Student: The target is a YopX protein domain-containing protein from Gammaproteobacteria, possibly a single domain of it: MFDLVDIVEAFEQPYKMECVLIADQVFKGDRNQHRQEAGQIGSKHDAYFNAKHFNSYVGRFMYMNNEVARSGDKIIIREYGFGEIIWDKETNILKAVHYGTSIDREMHYSCKKI

The starting design is a 93-residue minibinder: QNFYGMTEEEAINIGVKKSFRILKGVKGVSEEKARKGALIFRDFAKEKLSEDIPKDPFIFYEESKKEIKKRYPNLSEEVVKVLAKSLERLFFQ

Computed backbone of the complex, before any changes:
Amino acid sequence: MFDLVDIVEAFEQPYKMECVLIADQVFKGDRNQHRQEAGQIGSKHDAYFNAKHFNSYVGRFMYMNNEVARSGDKIIIREYGFGEIIWDKETNILKAVHYGTSIDREMHYSCKKI
Amino acid sequence: QNFYGMTEEEAINIGVKKSFRILKGVKGVSEEKARKGALIFRDFAKEKLSEDIPKDPFIFYEESKKEIKKRYPNLSEEVVKVLAKSLERLFFQ
């Protein structure tokens, strides 16, 4: 059961983070052709979560906050069939799932709140 | 515009198919409405190929929503959001 209070608490105000790319798994397309989009392992990216607005970003990737849900220690933001963000509050690991035109990928970040 | 080894036509067709699939999953959207929506995406995508587009994907997405709403005022907000996001995915991925 999703807890709406926890969702509001986690994303009630704008939530800036600095995220380091720690994994970039490509399951469709060519990571080298898309290197500039996600950066190299170890690269730093700004991230902005805002549960009141339906747009967030991680690095250069914009995400619609179409559905915001909680599953245990995880906050899940889904944007229809374009992708999702899964933020794990306990580990500070953020997974960004991206279904693009020429690439499908799952990126993992280690994030710190700013 | 970089389409990563695909032609413009190939990339747009992928976007058409994705738009159709995603729109069919939107509440209250029939298969026929999803098909029409996907063709609206195609028409906008073709127009955008010959235009200067914003460098910021969020600005491009928001401007696309406004243009779609203006031209197709009967589309629901959810459909407009899907179409604008499809355009953003095409040009920024």

Where do they meet?

Tutor: The target's strands present Met62, Glu79 and Phe82, near a loop carrying Gly100, Thr101 and Ser102. The binder covers this site with helices 1, 3 and 4 and both chain ends. All structures and binding effects here come from computation, not measurement.

Student: Do the binder mutations R89L and F92M together improve recognition of the target?

Tutor: No, predicted recognition worsens sharply. Arg89, in helix 4, forms a salt bridge with the target's Glu79 and hydrogen-bonds to its Phe82 backbone, while loop residue Phe92 only grazes target Glu37. The variant has no reliable pose. Leucine cannot supply arginine's polar bonds, a plausible cause, though this trial doesn't separate the mutations.

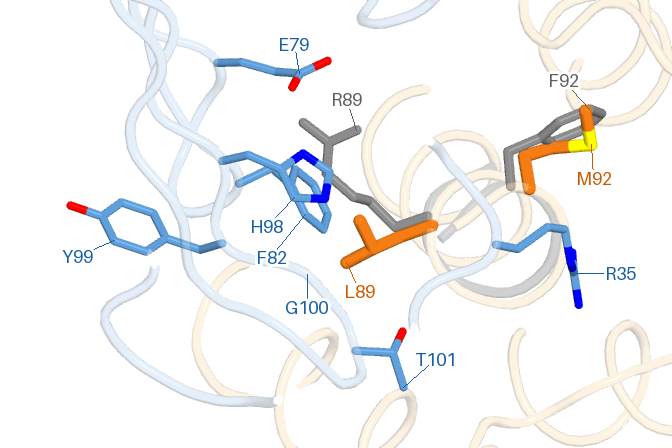
R89L and F92M near target Glu79, Phe82 and His98, with old side chains gray, new ones orange and target residues blue. Each close-up shows one of several predicted models, with close polar atoms joined by dashes; a bond that most other predictions lack is treated as absent in the text.

Student: What happens to binding with I14E and S86M?

Tutor: It likely goes up, and this becomes the current lead. In helix 1, Glu14 keeps isoleucine's contact with the target's Thr101 and adds a salt bridge to its Lys28. In helix 4, Met86 rests against target Phe82 as serine does, but offers more nonpolar surface. Either could contribute.

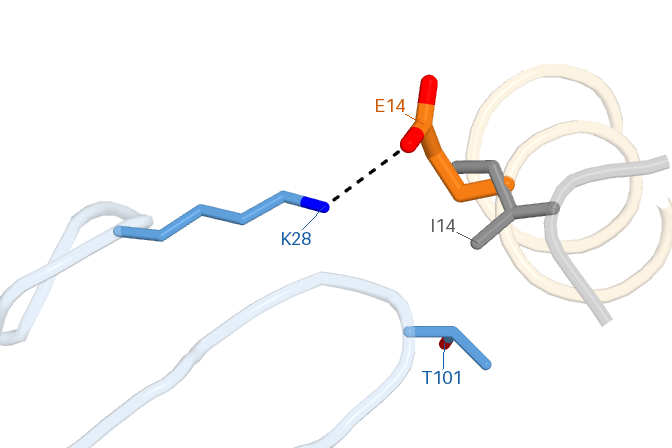
I14E with target Lys28 and Thr101.

Student: Is Y4K likely to make the binder stickier?

Tutor: No, likely far less sticky. In the current lead's N-terminal loop, Tyr4 lies against the target's His34, Ser102 and Ile103 and hydrogen-bonds to its Arg105. Lysine touches only target Asn32. A flexible, charged chain seems a poor substitute for that broad ring.

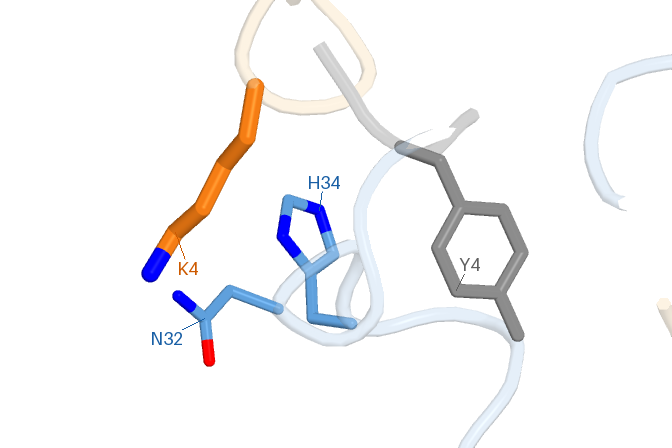
Y4K with target Asn32 and His34, the old binder overlaid on the new pose.

Student: Could M86Q weaken the interaction?

Tutor: Yes, it likely does. Glutamine still meets the target's Phe82 and even adds a hydrogen bond to its Thr101, although the binder's Gln93 loses one there. Methionine's nonpolar side chain probably suits the aromatic ring better than an amide does.

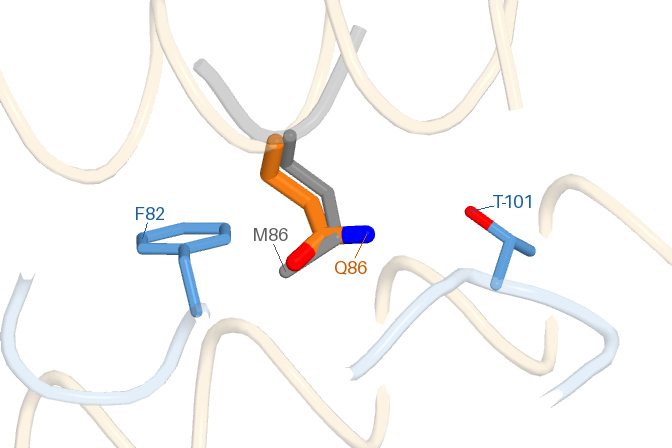
M86Q with target Phe82 and Thr101.

Student: Does the variant with F58L and L90I lose affinity?

Tutor: Yes, a large loss is predicted. Position 58, in helix 3, still touches the target's Asn55 and Met62, and position 90, in helix 4, still touches its Thr101. Farther away, the binder's Tyr4 slips off target Ser102 and Ile103. The local contacts don't explain the drop or single out either mutation.

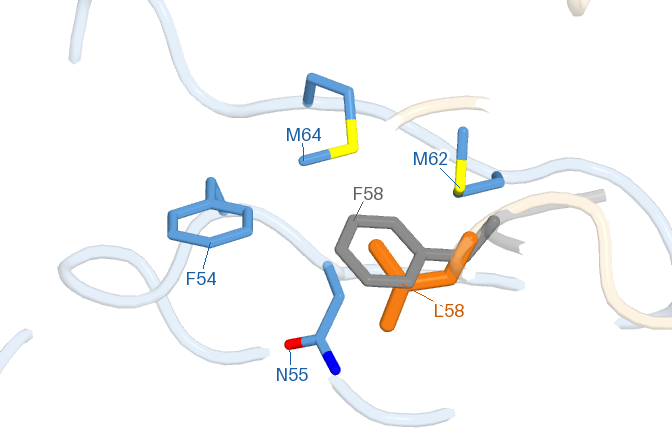
F58L with target Phe54, Asn55, Met62 and Met64.

Student: Do F58Q and Q93L improve recognition?

Tutor: No, recognition is expected to worsen. Gln58 barely reaches the target's Asn55 and Met62, which phenylalanine covers. At the binder's C-terminus, Gln93 hydrogen-bonds to target Thr101 and Ser102; leucine gives up those bonds and settles against target Phe61, His98 and Ile103. Lost packing, lost bonds or both could be responsible.

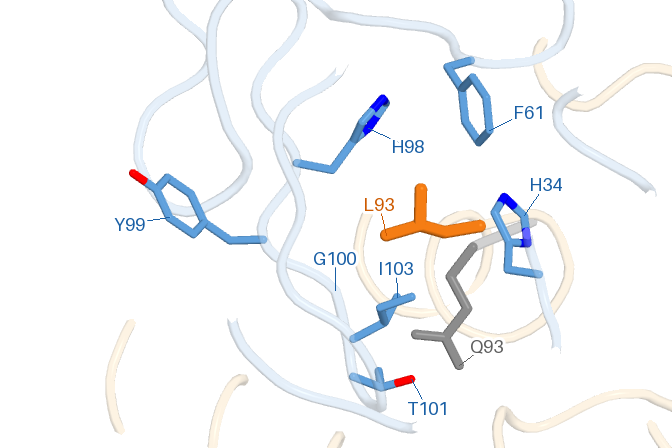
Q93L with target Phe61, His98, Thr101 and Ile103.

Student: What happens to binding in the A11L variant?

Tutor: It likely falls steeply. Ala11, in helix 1, just brushes the target's Thr101 and Ser102. Leucine presses on Thr101, but the binder's Phe3 and Arg89 lose hydrogen bonds to target Ser102 and Tyr99. The extra bulk may push neighboring contacts out of place.

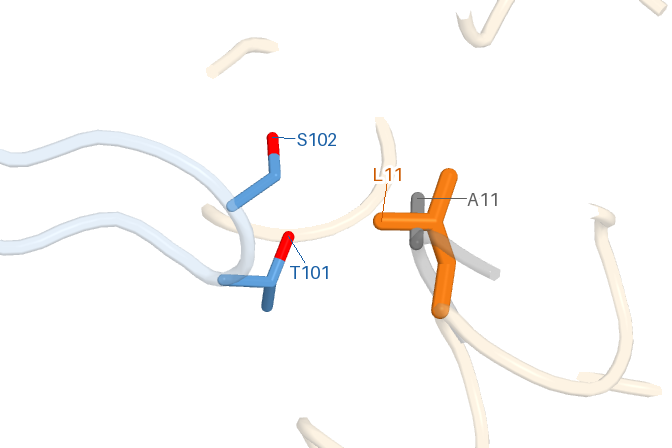
A11L with target Thr101 and Ser102.

Student: Is L90F likely to make the binder stickier?

Tutor: Yes, likely stickier, and it joins Glu14 and Met86 in the current lead. Both side chains lie against the target's Thr101, but the ring may cover it more fully. The binder's N-terminal loop also trades bonds: Asn2 and Tyr4 gain hydrogen bonds to the backbone of target His34 and Asp30, while Phe3 loses its bond to Ser102.

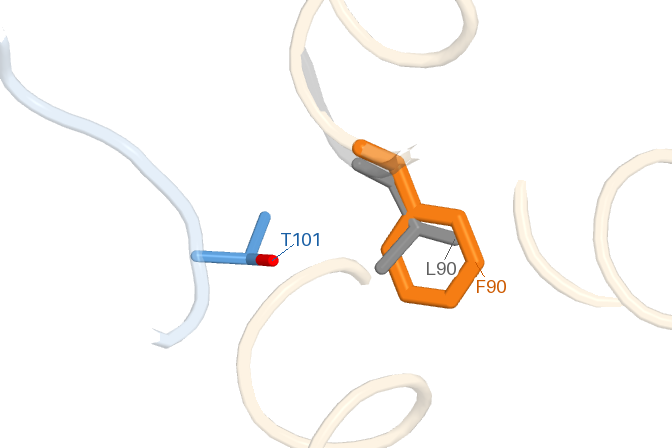
L90F with target Thr101.

Student: Could P57L with R89L weaken the interaction?

Tutor: Yes, it likely weakens it. In helix 3, Leu57 keeps proline's contact with the target's Met62 and adds one with its Arg60. Leu89 still touches target Phe82 and Gly100, but gives up the Glu79 salt bridge and hydrogen bonds to the backbone of Met62, Phe82 and Tyr99. Those losses plausibly outweigh any added packing.

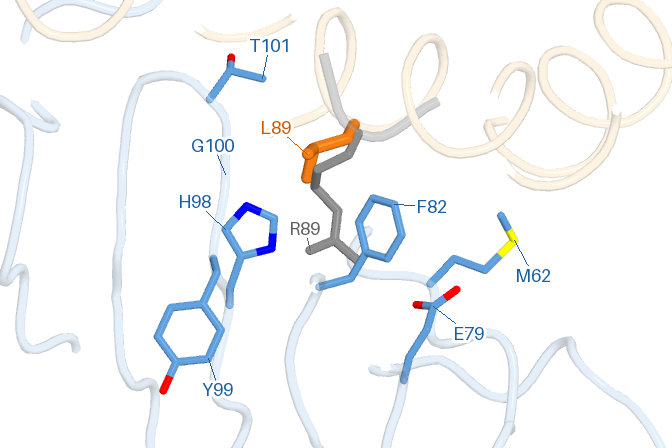
R89L with target Met62, Glu79, Phe82 and Tyr99.

Student: Does the variant with G15F and R89K lose affinity?

Tutor: Yes, predicted affinity drops sharply, and no convincing pose emerges. Gly15, in helix 1, just skims the target's Thr101, and a ring may not fit there. Lysine keeps arginine's charge but lacks its branched guanidinium group, which can bond in several directions at once. Either change might be the cause.

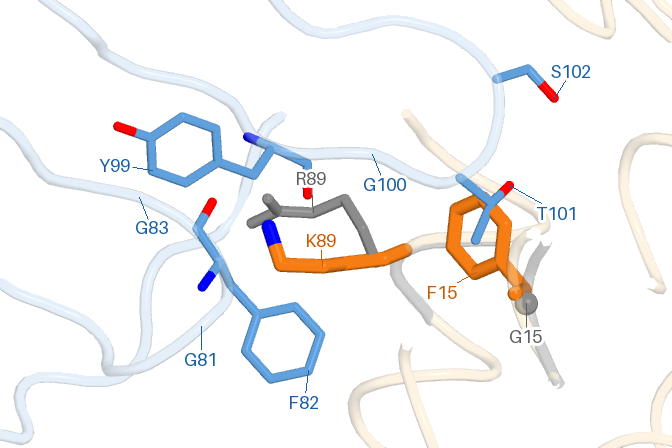
R89K and G15F near target Phe82, Tyr99 and Thr101, the variant overlaid on the earlier design's pose.

Student: Do Y4N and F90Y improve recognition?

Tutor: No, predicted recognition is much poorer. Tyr4 lies against the target's Asp30, Ser102 and Ile103, whereas asparagine only grazes Asp30. Tyr90 keeps phenylalanine's contact with target Thr101. Given the lysine result, losing the ring at position 4 is the likelier cause, though the new hydroxyl at 90 could matter too.

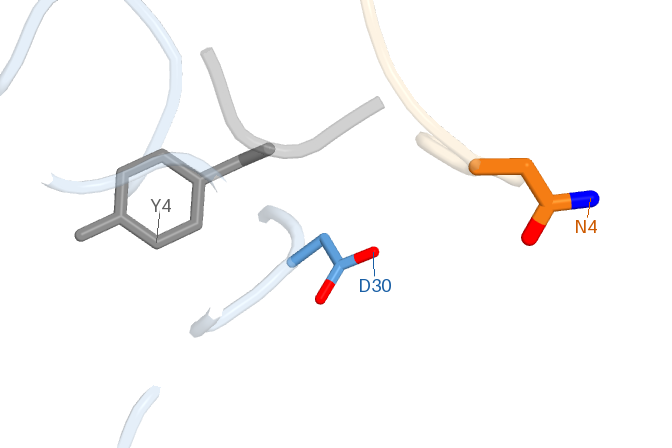
Y4N with target Asp30, the old binder overlaid on the new pose.

Student: What happens to binding with F58S and R89F?

Tutor: It likely goes down a long way, with no dependable pose to inspect. Serine is probably too small to cover the target's Asn55 and Met62 as Phe58 does, and Phe89 cannot pair with its Glu79. Their separate costs are unknown.

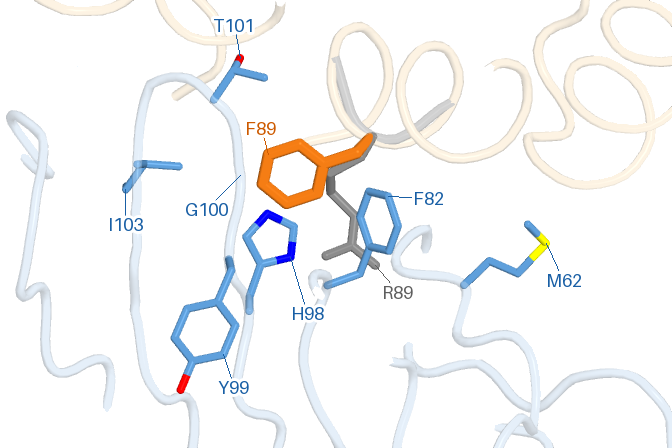
R89F near target Met62, Phe82 and His98, the variant overlaid on the earlier design's pose.

Student: Are A11G and R89L likely to make the binder stickier?

Tutor: No, likely much less sticky. Gly11 keeps only a faint contact with the target's Thr101, and glycine tends to loosen helices. Leu89 rests on target Phe82, Gly100 and Thr101, again without arginine's polar bonds. The binder's Glu14 also loses its salt bridge to target Lys28. Both mutations may contribute.

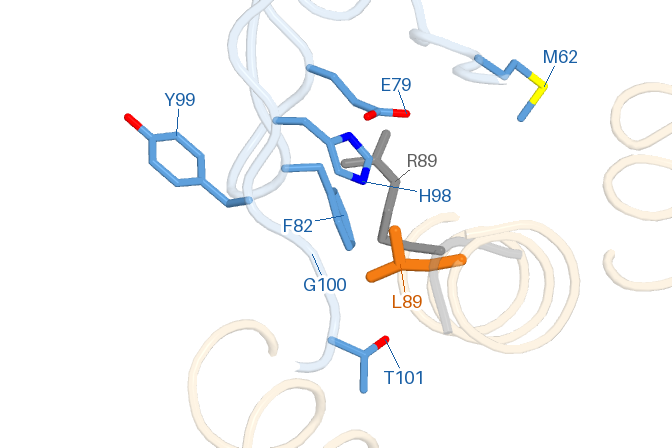
R89L with target Glu79, Phe82, Gly100 and Thr101.

Student: Could F3S with P57E weaken the interaction?

Tutor: Yes, likely by a lot. Glu57 gains a salt bridge to the target's Arg60 but loses proline's packing on its Met62. Loop residue 3 goes from brushing target Ser102 to brushing Asp30, while the binder's Asn2 and Tyr4 lose their hydrogen bonds to the target backbone. The new charge pair apparently cannot compensate.

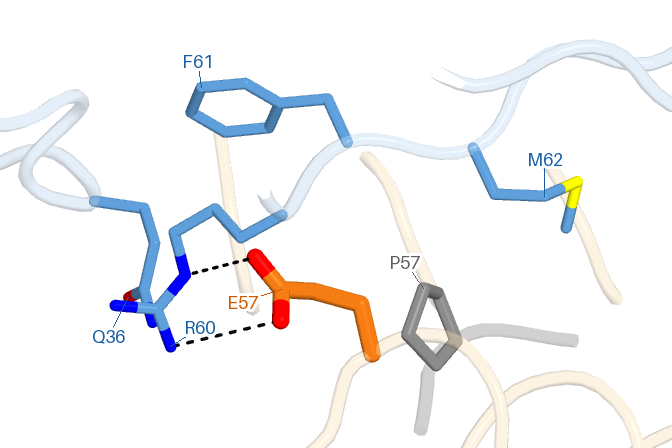
P57E with target Arg60 and Met62.

Student: Does the I22V variant lose affinity?

Tutor: No, predicted affinity is about the same, and the current lead keeps Ile22. This helix 1 residue lies against the target's Tyr80, Gly81 and Phe82, while the shorter valine barely reaches the latter two. That packing seems to contribute little.

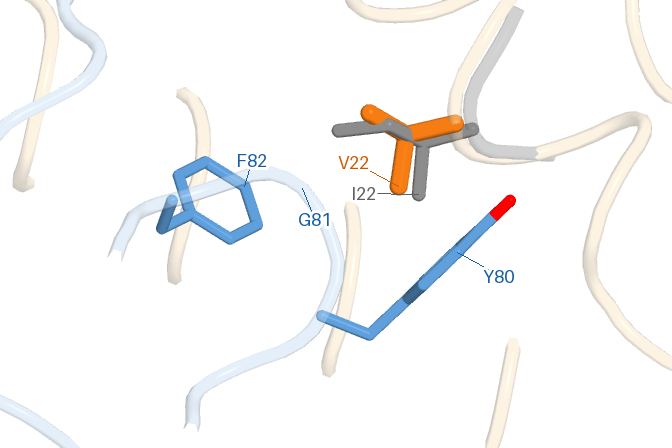
I22V with target Tyr80, Gly81 and Phe82.

Student: Do R89Y and F91V improve recognition?

Tutor: No, recognition is expected to worsen greatly. Tyr89 hydrogen-bonds to the target's Glu79 and Phe82 backbone, but lacks the salt bridge and the backbone bonds to its Met62 and Tyr99. In helix 4, Val91 loses phenylalanine's slight contact with target Arg60. A neutral hydroxyl probably replaces arginine only partly, though valine may also cost something.

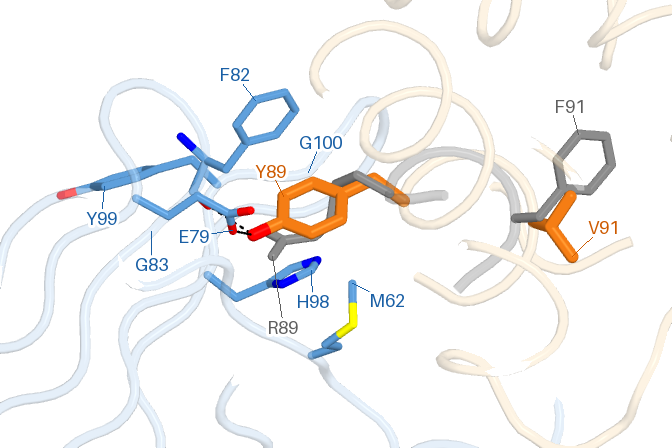
R89Y and F91V near target Met62, Glu79, Phe82 and Tyr99.

Student: What happens to binding with I22L and E78K?

Tutor: It likely goes up, and both are kept. Leu22 touches only the target's Phe82, dropping isoleucine's contacts with its Tyr80 and Gly81. Position 78, in helix 4, makes no lasting target contact before or after. The binder's Lys18 gains hydrogen bonds to the backbone of target Tyr99 and Gly100, which may help, but the contacts don't reveal which mutation is responsible.

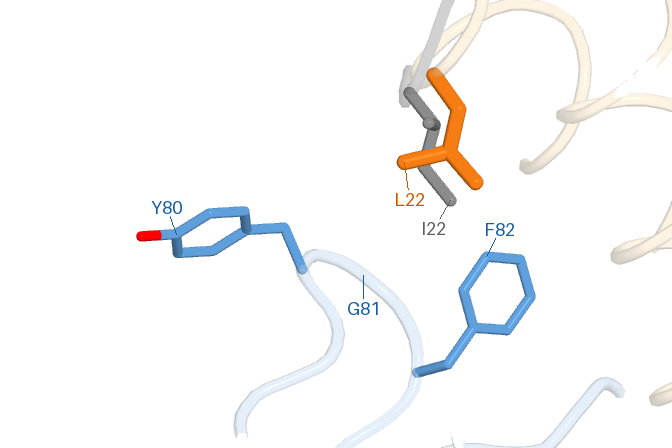
I22L with target Tyr80, Gly81 and Phe82.

Student: Which design comes out best overall?

Tutor: That one, carrying I14E, I22L, E78K, S86M and L90F. It is predicted to bind far better than the start, with a confidently modelled interface. Its sequence is: QNFYGMTEEEAINEGVKKSFRLLKGVKGVSEEKARKGALIFRDFAKEKLSEDIPKDPFIFYEESKKEIKKRYPNLSEKVVKVLAKMLERFFFQ

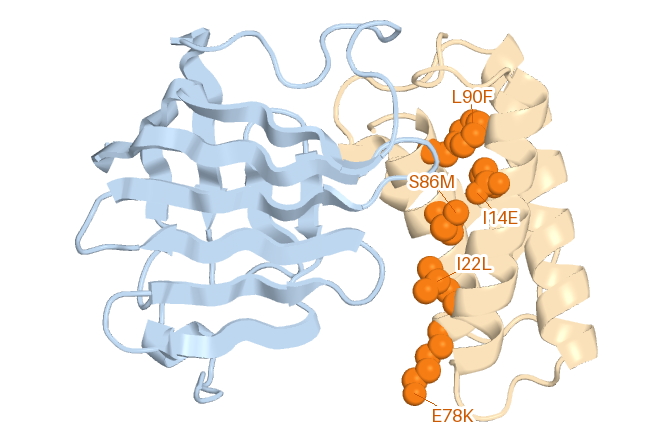
The final complex, with the target pale blue, the binder pale orange and side chains that differ from the start as orange spheres.

Student: So what does this target want from a binder?

Tutor: The predictions favor polar anchors surrounded by nonpolar packing. The binder's Arg89 pairs with the target's Glu79 and bonds to its backbone; every variant replacing it fares worse, though each carries another mutation too. Binder Lys85 also pairs with Glu79, and Lys18 bonds to the target backbone, but neither is varied.

Single mutations support tyrosine at binder position 4, against the target's loops, methionine over glutamine at 86, beside target Phe82, and phenylalanine over leucine at 90, on target Thr101. Paired mutations more tentatively favor Glu14 facing target Lys28, Pro57 and Phe58 on target Met62, and Gln93 bonding to target Thr101 and Ser102. Position 22 accepts several aliphatic side chains.

The predictions argue against bulk at 11 and perhaps 15, losing the ring at 4 or 58, and trading established contacts for a lone new hydrogen bond or salt bridge.